# A nanobody against homoserine O-acetyltransferase

Our target is homoserine O-acetyltransferase from Lactobacillaceae: MGCINILNGFSNNQHPAQDNAINLLVYNLMPNRLETEHQIISVLKRTPHNFNITFCRMASHHFRHADGGIIQKYATLAEIEQNHFDALLVTGAPLDQKKFTEVDYWEEFKKLLIWRKTHVKTSLFNCWSAWAAGSLDQILSGQALSNKICGVYRSNGFTMPHSRYFKIPTKAVSKSARILAEDAQIGATIVFDPRHNSYYLAGHFEYGTRTLAEEYQRDIQRGLNPQVPANYFDNQQRPHNTWQQSATKFYRQWLQQFSTN

Our binder is a nanobody, which starts as: QVQLQESGGGLVQPGGSLRLSCAASGDFLGIILAGWYRQAPGHQRELVAVKLGFFPADYTESVKGRFTISRDNARKMVYLQMNSLKPEDTAVYYCNAHVLLLPGGRFEVEEYWGQGTQVTVSS

Predicted structure:
Amino acid sequence: MGCINILNGFSNNQHPAQDNAINLLVYNLMPNRLETEHQIISVLKRTPHNFNITFCRMASHHFRHADGGIIQKYATLAEIEQNHFDALLVTGAPLDQKKFTEVDYWEEFKKLLIWRKTHVKTSLFNCWSAWAAGSLDQILSGQALSNKICGVYRSNGFTMPHSRYFKIPTKAVSKSARILAEDAQIGATIVFDPRHNSYYLAGHFEYGTRTLAEEYQRDIQRGLNPQVPANYFDNQQRPHNTWQQSATKFYRQWLQQFSTN
Amino acid sequence: QVQLQESGGGLVQPGGSLRLSCAASGDFLGIILAGWYRQAPGHQRELVAVKLGFFPADYTESVKGRFTISRDNARKMVYLQMNSLKPEDTAVYYCNAHVLLLPGGRFEVEEYWGQGTQVTVSS
Repeated sequence: MGCINILNGFSNNQHPAQDNAINLLVYNLMPNRLETEHQIISVLKRTPHNFNITFCRMASHHFRHADGGIIQKYATLAEIEQNHFDALLVTGAPLDQKKFTEVDYWEEFKKLLIWRKTHVKTSLFNCWSAWAAGSLDQILSGQALSNKICGVYRSNGFTMPHSRYFKIPTKAVSKSARILAEDAQIGATIVFDPRHNSYYLAGHFEYGTRTLAEEYQRDIQRGLNPQVPANYFDNQQRPHNTWQQSATKFYRQWLQQFSTN
Repeated sequence: QVQLQESGGGLVQPGGSLRLSCAASGDFLGIILAGWYRQAPGHQRELVAVKLGFFPADYTESVKGRFTISRDNARKMVYLQMNSLKPEDTAVYYCNAHVLLLPGGRFEVEEYWGQGTQVTVSS
């Protein structure tokens, strides 16, 4: 188990950066910033690597209400654009029912994609960001769905939770990319683009045991009549985390390129 | 710059074995994705095997169970162990790699191909 040095953000632990650590840039685009920070840190703790984590935000994002302190706690691309990073992780965002051009930071997202090609060794894009980045990189396209893909699915030895209004049809993945996991019902779930050393996850390996349950309860309280998350509650209606080993396996395999042996 | 050089091809009887080697040379940070392709006369080049880090290797259906791709990162080598060879395996075999470079302080991924090595399985 490695050391995690959190250099900024809500989880900042005041540890200094460490020379033998993976320099990880995290664009956290999720609404609950602290929860998502904890989810990512929890997965990274199960890898053998040391990390220096910098959290980053979209500078052009318009906050409808108070920013919750994010402007003070997160970096922007302009502030760190001279730096190189070993890895970039871009979270999902609740944007999969919008057109890309309707997203207030769409131009900045495009700039990030260009910048990372020369300043980041490897990238991981989650959920909406996988759809957005994969489209911009021209390695996949997504199909908007009226009904949510919500639940836990196993494919190609990876179990992953999903919560999304799109799928990536396998025929919509470029021949230059590799499909590492796919499902007949929900499409490609893990795609790799060797040209940009980039991974595109349709789901959320970082989700905690209760994350889908909390989303389900929230949607019920909002009167949305949500479907029960697939393959998630046990016989006693308790959340069952079946993806922790897959999440650990994927992250170890993704970051193995930084192993000394 | 970066060069890939295959070796280990030749003539073999059906049911025999060959081990292909691919030596990567030049100034680079690492191999991201390694693969073997083959092309028979009058046919398109086809994928044989690819290897991405710790992820399971992927093989075209006709070679599963008979061929094994492996890597030696310290020696910058990629291998294809070919067992139970059939006349249908006769082709020129090409090494392919996506390689991480740092020209002028900027990361860049480039794709390279070897010149090919002939494998002939006599009927």

We number residues sequentially along each chain, with no antibody scheme. Every structure and effect here comes from a prediction model, and no binding has been measured.

Let us look at the site. The binder's CDR2 lies against a largely hydrophobic patch formed by the target's Phe158, Leu180, Phe192, Tyr199 and Phe250. Next door, CDR1 meets the target's Arg178, Phe192, Pro194 and Asn197. CDR3 stretches from the target's Pro194 and Arg195 to an edge made of His84 and residues Thr118 to Lys121.

Each step changes the binder and compares the result with the reference, meaning the best design so far.

## Across the three binding loops

We begin in CDR2 with Leu52→Phe, which is predicted to be strongly deleterious. The leucine rests against the target's Leu180, Phe192 and Tyr199, and with phenylalanine the model finds no convincing way to dock the binder. Both side chains are hydrophobic, so the likely trouble is fitting a large, rigid ring here.

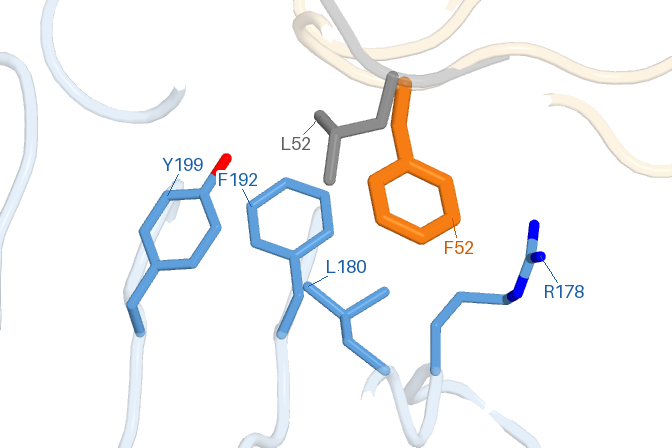
Leu52→Phe beside the target's Arg178, Leu180, Phe192 and Tyr199, with the old side chain gray, the new one orange and target residues blue. The close-ups each come from a single predicted structure, whose polar contacts are dashed; only those that persist from model to model count as bonds in the text.

Moving to CDR3, Phe107→Arg ranks far lower. The phenylalanine touches the target's His84, Thr118, His119, Val120 and Lys121, and its backbone hydrogen bonds to that of Thr118. The arginine variant has no reliable placement. A flexible, positive side chain is probably a poor substitute for a ring, especially beside the target's Lys121.

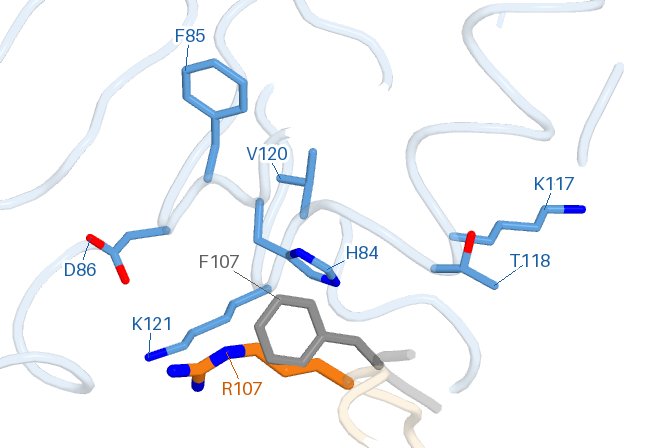
Phe107→Arg, laid onto the earlier pose, near the target's His84, Thr118, Val120 and Lys121.

Next we pair Phe55→Tyr with Arg106→Ser, and the predicted effect is strongly negative. In the reference, Phe55 of CDR2 nestles among the target's Phe158, Leu180, Tyr199, Phe250 and Gln253, while Arg106 of CDR3 hydrogen bonds to Thr118. The variant's position is uncertain. A hydroxyl in a greasy pocket could be costly, as could a shorter side chain at 106, and we cannot separate the two.

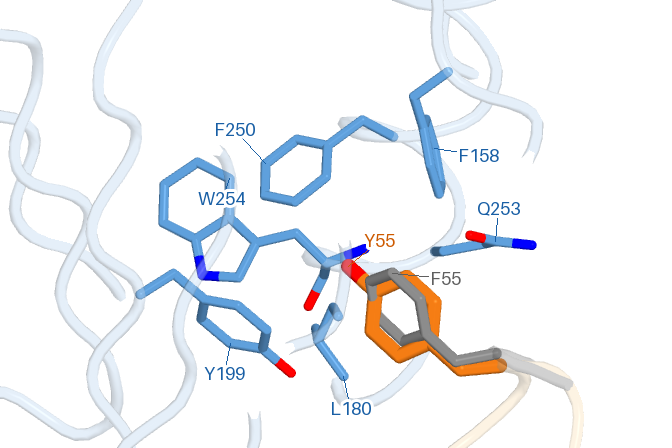
Phe55→Tyr, laid onto the earlier pose, among the target's Phe158, Leu180, Tyr199 and Phe250.

In CDR1, Leu33→Ile is computed to be highly unfavorable. Leucine lies against the target's Arg178 and Pro194, whereas its isomer yields no dependable complex. Isoleucine branches closer to the backbone, so shape may matter here, although we have no new contacts to confirm it.

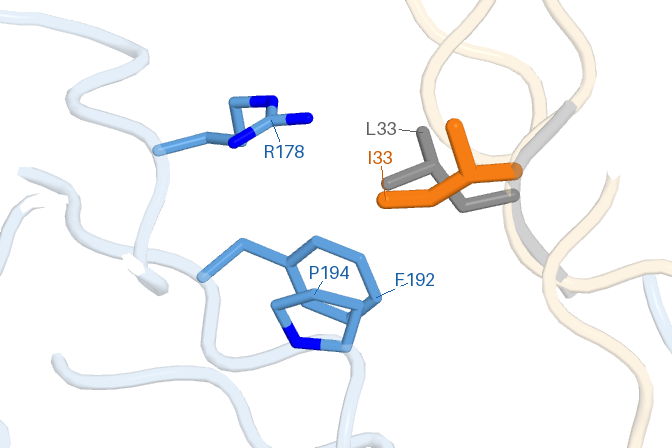
Leu33→Ile beside the target's Arg178, Phe192 and Pro194.

## Around Pro194 and the hydrophobic pocket

Back in CDR3, His98→Tyr ranks far higher. Histidine touches only the target's Pro194, and tyrosine keeps that contact while also reaching Arg195. Elsewhere, the binder's Phe55 picks up the target's Trp254. Aromatic rings sit well against proline and arginine, so the longer side chain plausibly covers this loop better. We carry Tyr98 forward in the new reference.

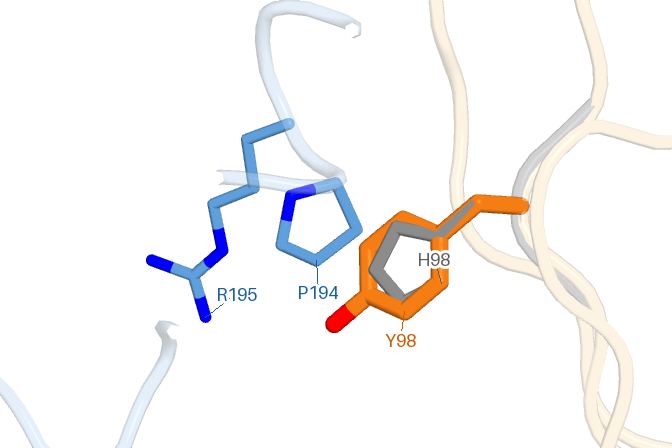
His98→Tyr beside the target's Pro194 and Arg195.

With Phe55→Val, the predicted effect is large and negative. Valine retains the target's Gln253 but loses Phe158, Leu180, Tyr199, Phe250 and Trp254. It is hydrophobic, yet apparently too short to fill the pocket.

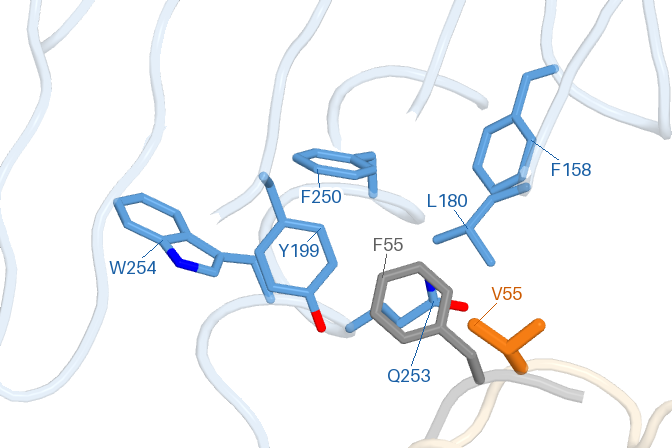
Phe55→Val among the target's Phe158, Leu180, Tyr199, Phe250, Gln253 and Trp254.

At the same position, Phe55→Glu is predicted to be severely deleterious. The ring's contacts give way to a complex the model cannot settle on. Burying a carboxylate among the target's hydrophobic residues would strip away its water with little compensation, which is a likely explanation.

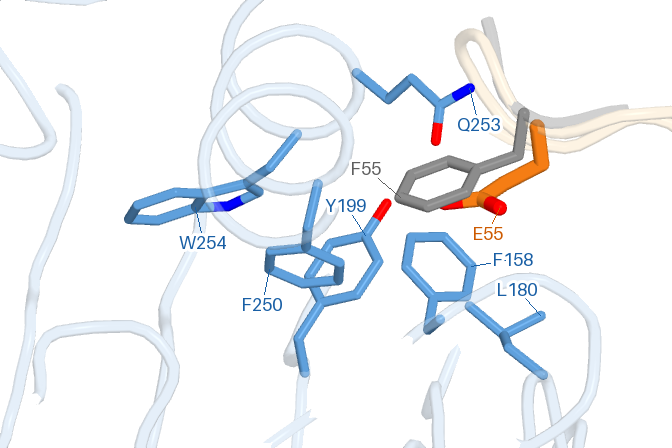
Phe55→Glu, laid onto the earlier pose, among the target's Phe158, Leu180, Tyr199 and Phe250.

Leu33→Tyr ranks much lower than the reference. Tyrosine keeps leucine's contacts with the target's Arg178 and Pro194, adds a hydrogen bond to Arg178 and reaches Phe192. But the binder's neighboring Ile32 loses its own contact with Phe192. The ring may be crowding its neighbor, so notice that a new hydrogen bond does not guarantee a better design.

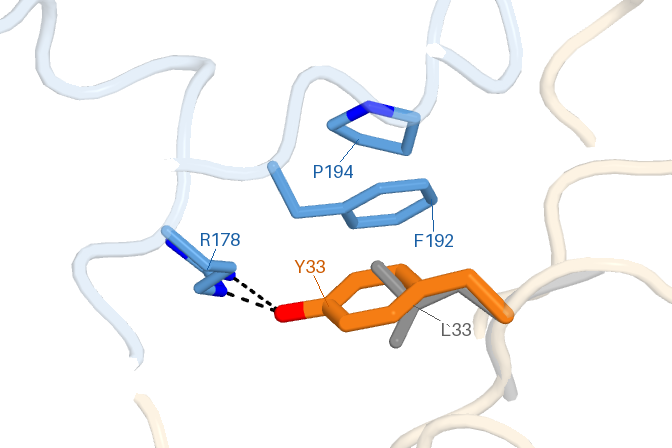
Leu33→Tyr beside the target's Arg178, Phe192 and Pro194.

Now we combine Phe55→Tyr with Gly105→Asn, and the pair is computed to be very unfavorable. In CDR3, Asn105 keeps glycine's backbone hydrogen bond to the target's His84. Tyr55 still meets the target's Leu180, Tyr199 and Gln253, but loses Phe158, Phe250 and Trp254. This suggests that the hydroxyl keeps the ring from seating fully, though the asparagine may contribute to the result.

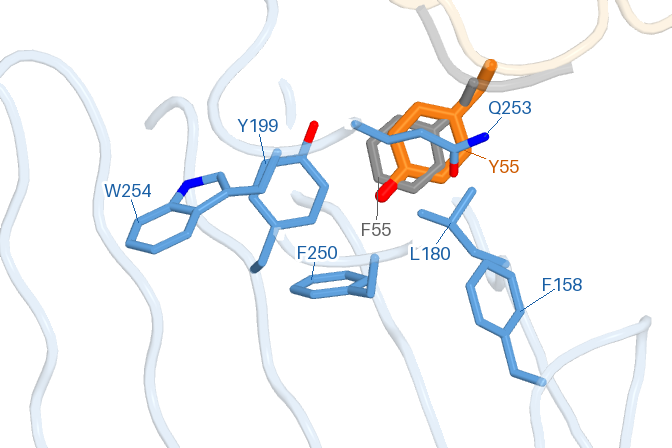
Phe55→Tyr among the target's Phe158, Leu180, Tyr199, Phe250, Gln253 and Trp254.

We revisit Leu33→Ile, this time with Tyr98 present, and it ranks far lower. Where leucine contacts the target's Arg178 and Pro194, isoleucine again leaves the docking unresolved. Taken with the tyrosine result, this suggests a position that needs leucine's particular size and shape.

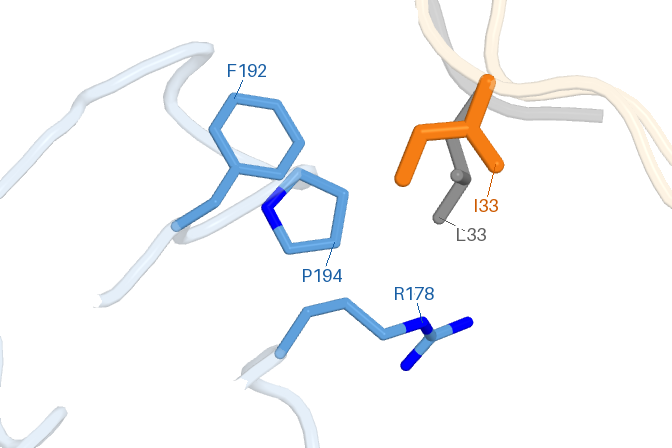
Leu33→Ile near the target's Arg178, Phe192 and Pro194.

## The Thr118 edge and the strands

Within CDR3, Phe107→Asn together with Val109→Tyr is predicted to be strongly deleterious. Asn107 makes no lasting contact, giving up the target's His84 and the stretch from Thr118 to Lys121. Where Val109 touched the target's Arg195, Tyr109 meets Pro194 and Asn197 and hydrogen bonds to the Pro194 backbone.

The whole binder shifts. Its Ile32 trades the target's Phe192 and Asn197 for Gln257, and its Leu33 leaves Arg178. Its Phe54 and Leu100 gain contacts with the target's Gln253 and Phe258, respectively. Losing the ring at 107 may release an anchor, but the new tyrosine could also drive the movement.

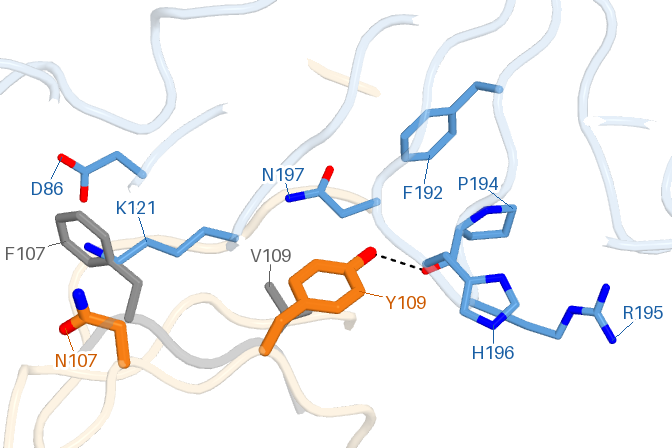
Phe107→Asn and Val109→Tyr, with the old binder laid onto the new pose, near the target's Lys121, Pro194, Arg195 and Asn197.

For Ile32→Gln in CDR1, the predicted effect is sharply negative. Isoleucine touches the target's Phe192 and Asn197, and glutamine keeps only Asn197. The binder's Phe55 also loses the target's Trp254. A polar amide seems a poor cover for the Phe192 ring, and the disturbance appears to reach the pocket.

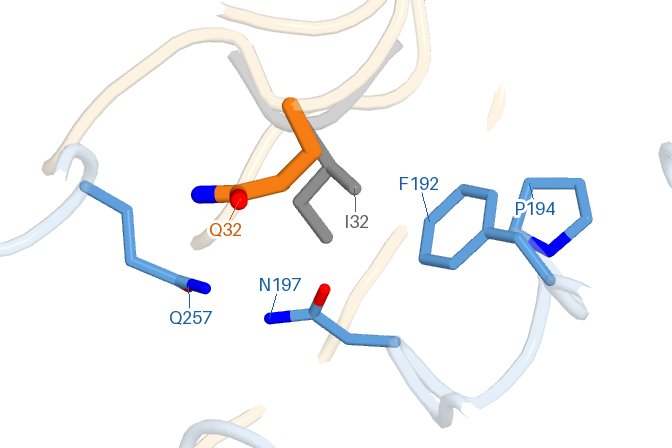
Ile32→Gln near the target's Phe192, Pro194, Asn197 and Gln257.

Phe55→Ser with Phe107→Arg ranks far below the reference. One ring filled the target's hydrophobic pocket and the other lay along the Thr118 edge, and with both replaced, no trustworthy complex emerges. The arginine was already unfavorable alone, so we learn little about serine itself.

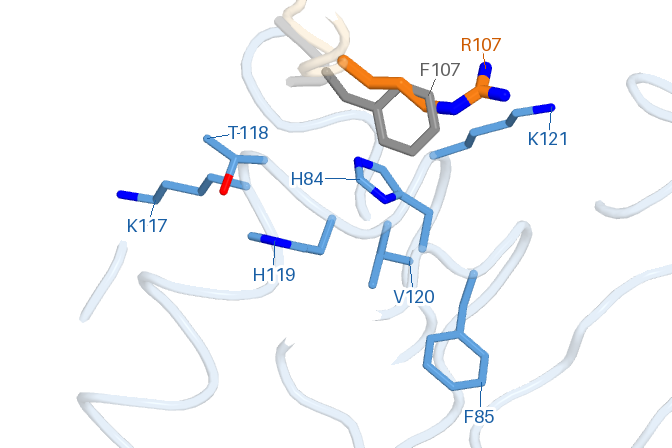
Phe107→Arg, laid onto the earlier pose, near the target's His84, Thr118, His119, Val120 and Lys121.

Then come Asp58→Arg and Gly105→Ser, together computed to be highly unfavorable. Asp58 in CDR2 only grazes the target's Arg178, and Gly105 makes its backbone hydrogen bond to His84. The model cannot place this variant with any assurance. Arg58 might repel the target's Arg178, or serine might restrict a loop shape that glycine allows.

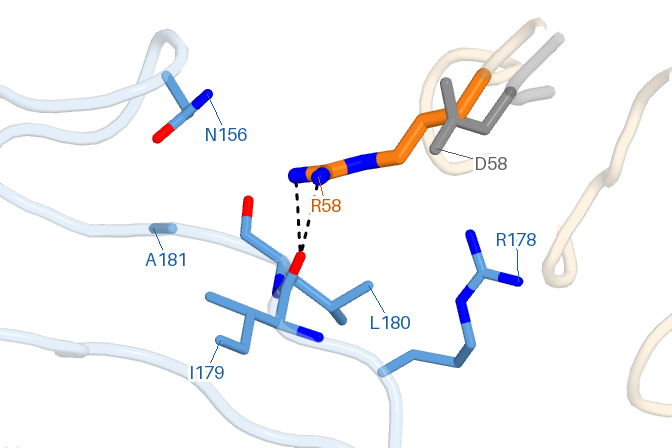
Asp58→Arg near the target's Asn156, Arg178, Ile179 and Leu180.

## CDR2 and the contacts near His84

The combination of Leu52→Val and Phe107→Tyr is predicted to be beneficial. Valine keeps the target's Leu180 and Phe192, drops Tyr199 and gains Arg178. Tyr107 preserves all of phenylalanine's contacts, including the backbone hydrogen bond to the target's Thr118. The binder's Phe54 also gains the target's Gln257.

A smaller residue at 52 may let CDR2 settle, which would fit the earlier result with phenylalanine, and the fairly polar edge may suit a hydroxyl at 107. Neither change is tested alone, so they share the credit and both enter the reference.

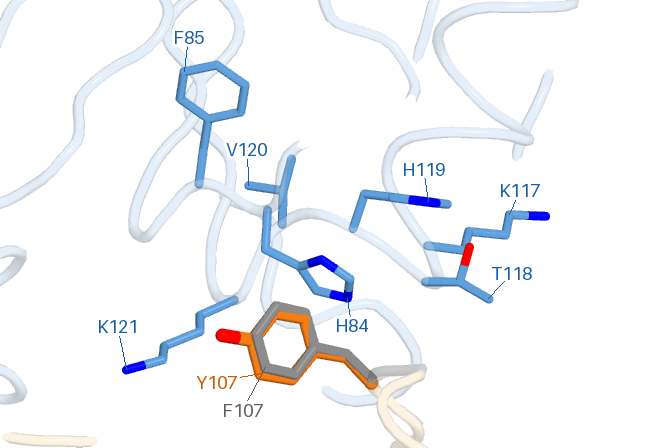
Phe107→Tyr beside the target's His84, Thr118, His119, Val120 and Lys121.

Arg106→Lys is predicted to be neutral. By this point the arginine simply leans on the target's Thr118, without its original hydrogen bond, and lysine does the same. Either long, positive side chain seems adequate, and the reference keeps arginine.

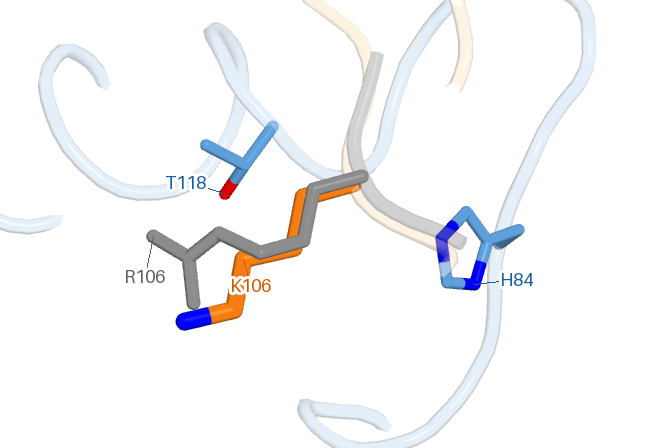
Arg106→Lys near the target's His84 and Thr118.

Phe54→Gln with Gly105→Tyr ranks lower. In CDR2, Phe54 lies against the target's Gln256 and Gln257, while glutamine meets Gln253 and Gln256 instead. Tyr105 keeps the backbone hydrogen bond to the target's His84, and the binder's Val52 loses Arg178. The cost could come from removing the ring, replacing the glycine, or both.

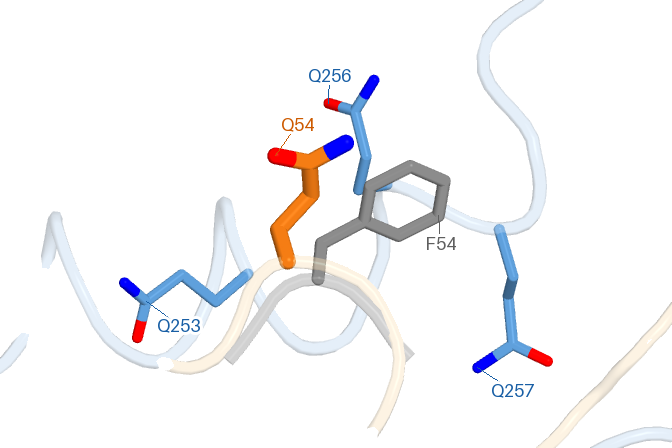
Phe54→Gln beside the target's Gln253, Gln256 and Gln257.

## The whole interface

The best design carries Leu52→Val, His98→Tyr and Phe107→Tyr. It ranks far higher than the start, and its interface is modelled with confidence.

Here is its sequence: QVQLQESGGGLVQPGGSLRLSCAASGDFLGIILAGWYRQAPGHQRELVAVKVGFFPADYTESVKGRFTISRDNARKMVYLQMNSLKPEDTAVYYCNAYVLLLPGGRYEVEEYWGQGTQVTVSS

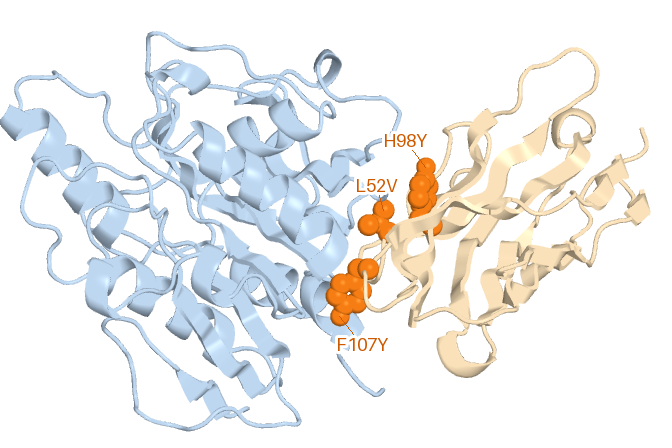
The final complex, with the target pale blue, the binder pale orange and the side chains that differ from the start as orange spheres.

So what does this target want? The predictions favor an aromatic ring at each of three binder positions. Phe55 fills the pocket around the target's Phe158, Tyr199, Phe250 and Trp254. Tyr98 covers the target's Pro194 and Arg195. Tyrosine or phenylalanine at 107 lies along the Thr118 edge, held also by a backbone hydrogen bond.

Around the target's Phe192, the predictions favor aliphatic side chains of the right shape: Ile32, Leu33, and valine or leucine at 52. Position 106 accepts arginine or lysine. Keeping the binder's Phe54, Asp58, Gly105 and Val109 is prudent, although each is only ever changed as part of a pair.

The predictions argue against small or polar residues at 55, probably including tyrosine, and against arginine at 107 or glutamine at 32. They also disfavor bulky rings at 33 and 52, and even the modest switch to isoleucine at 33.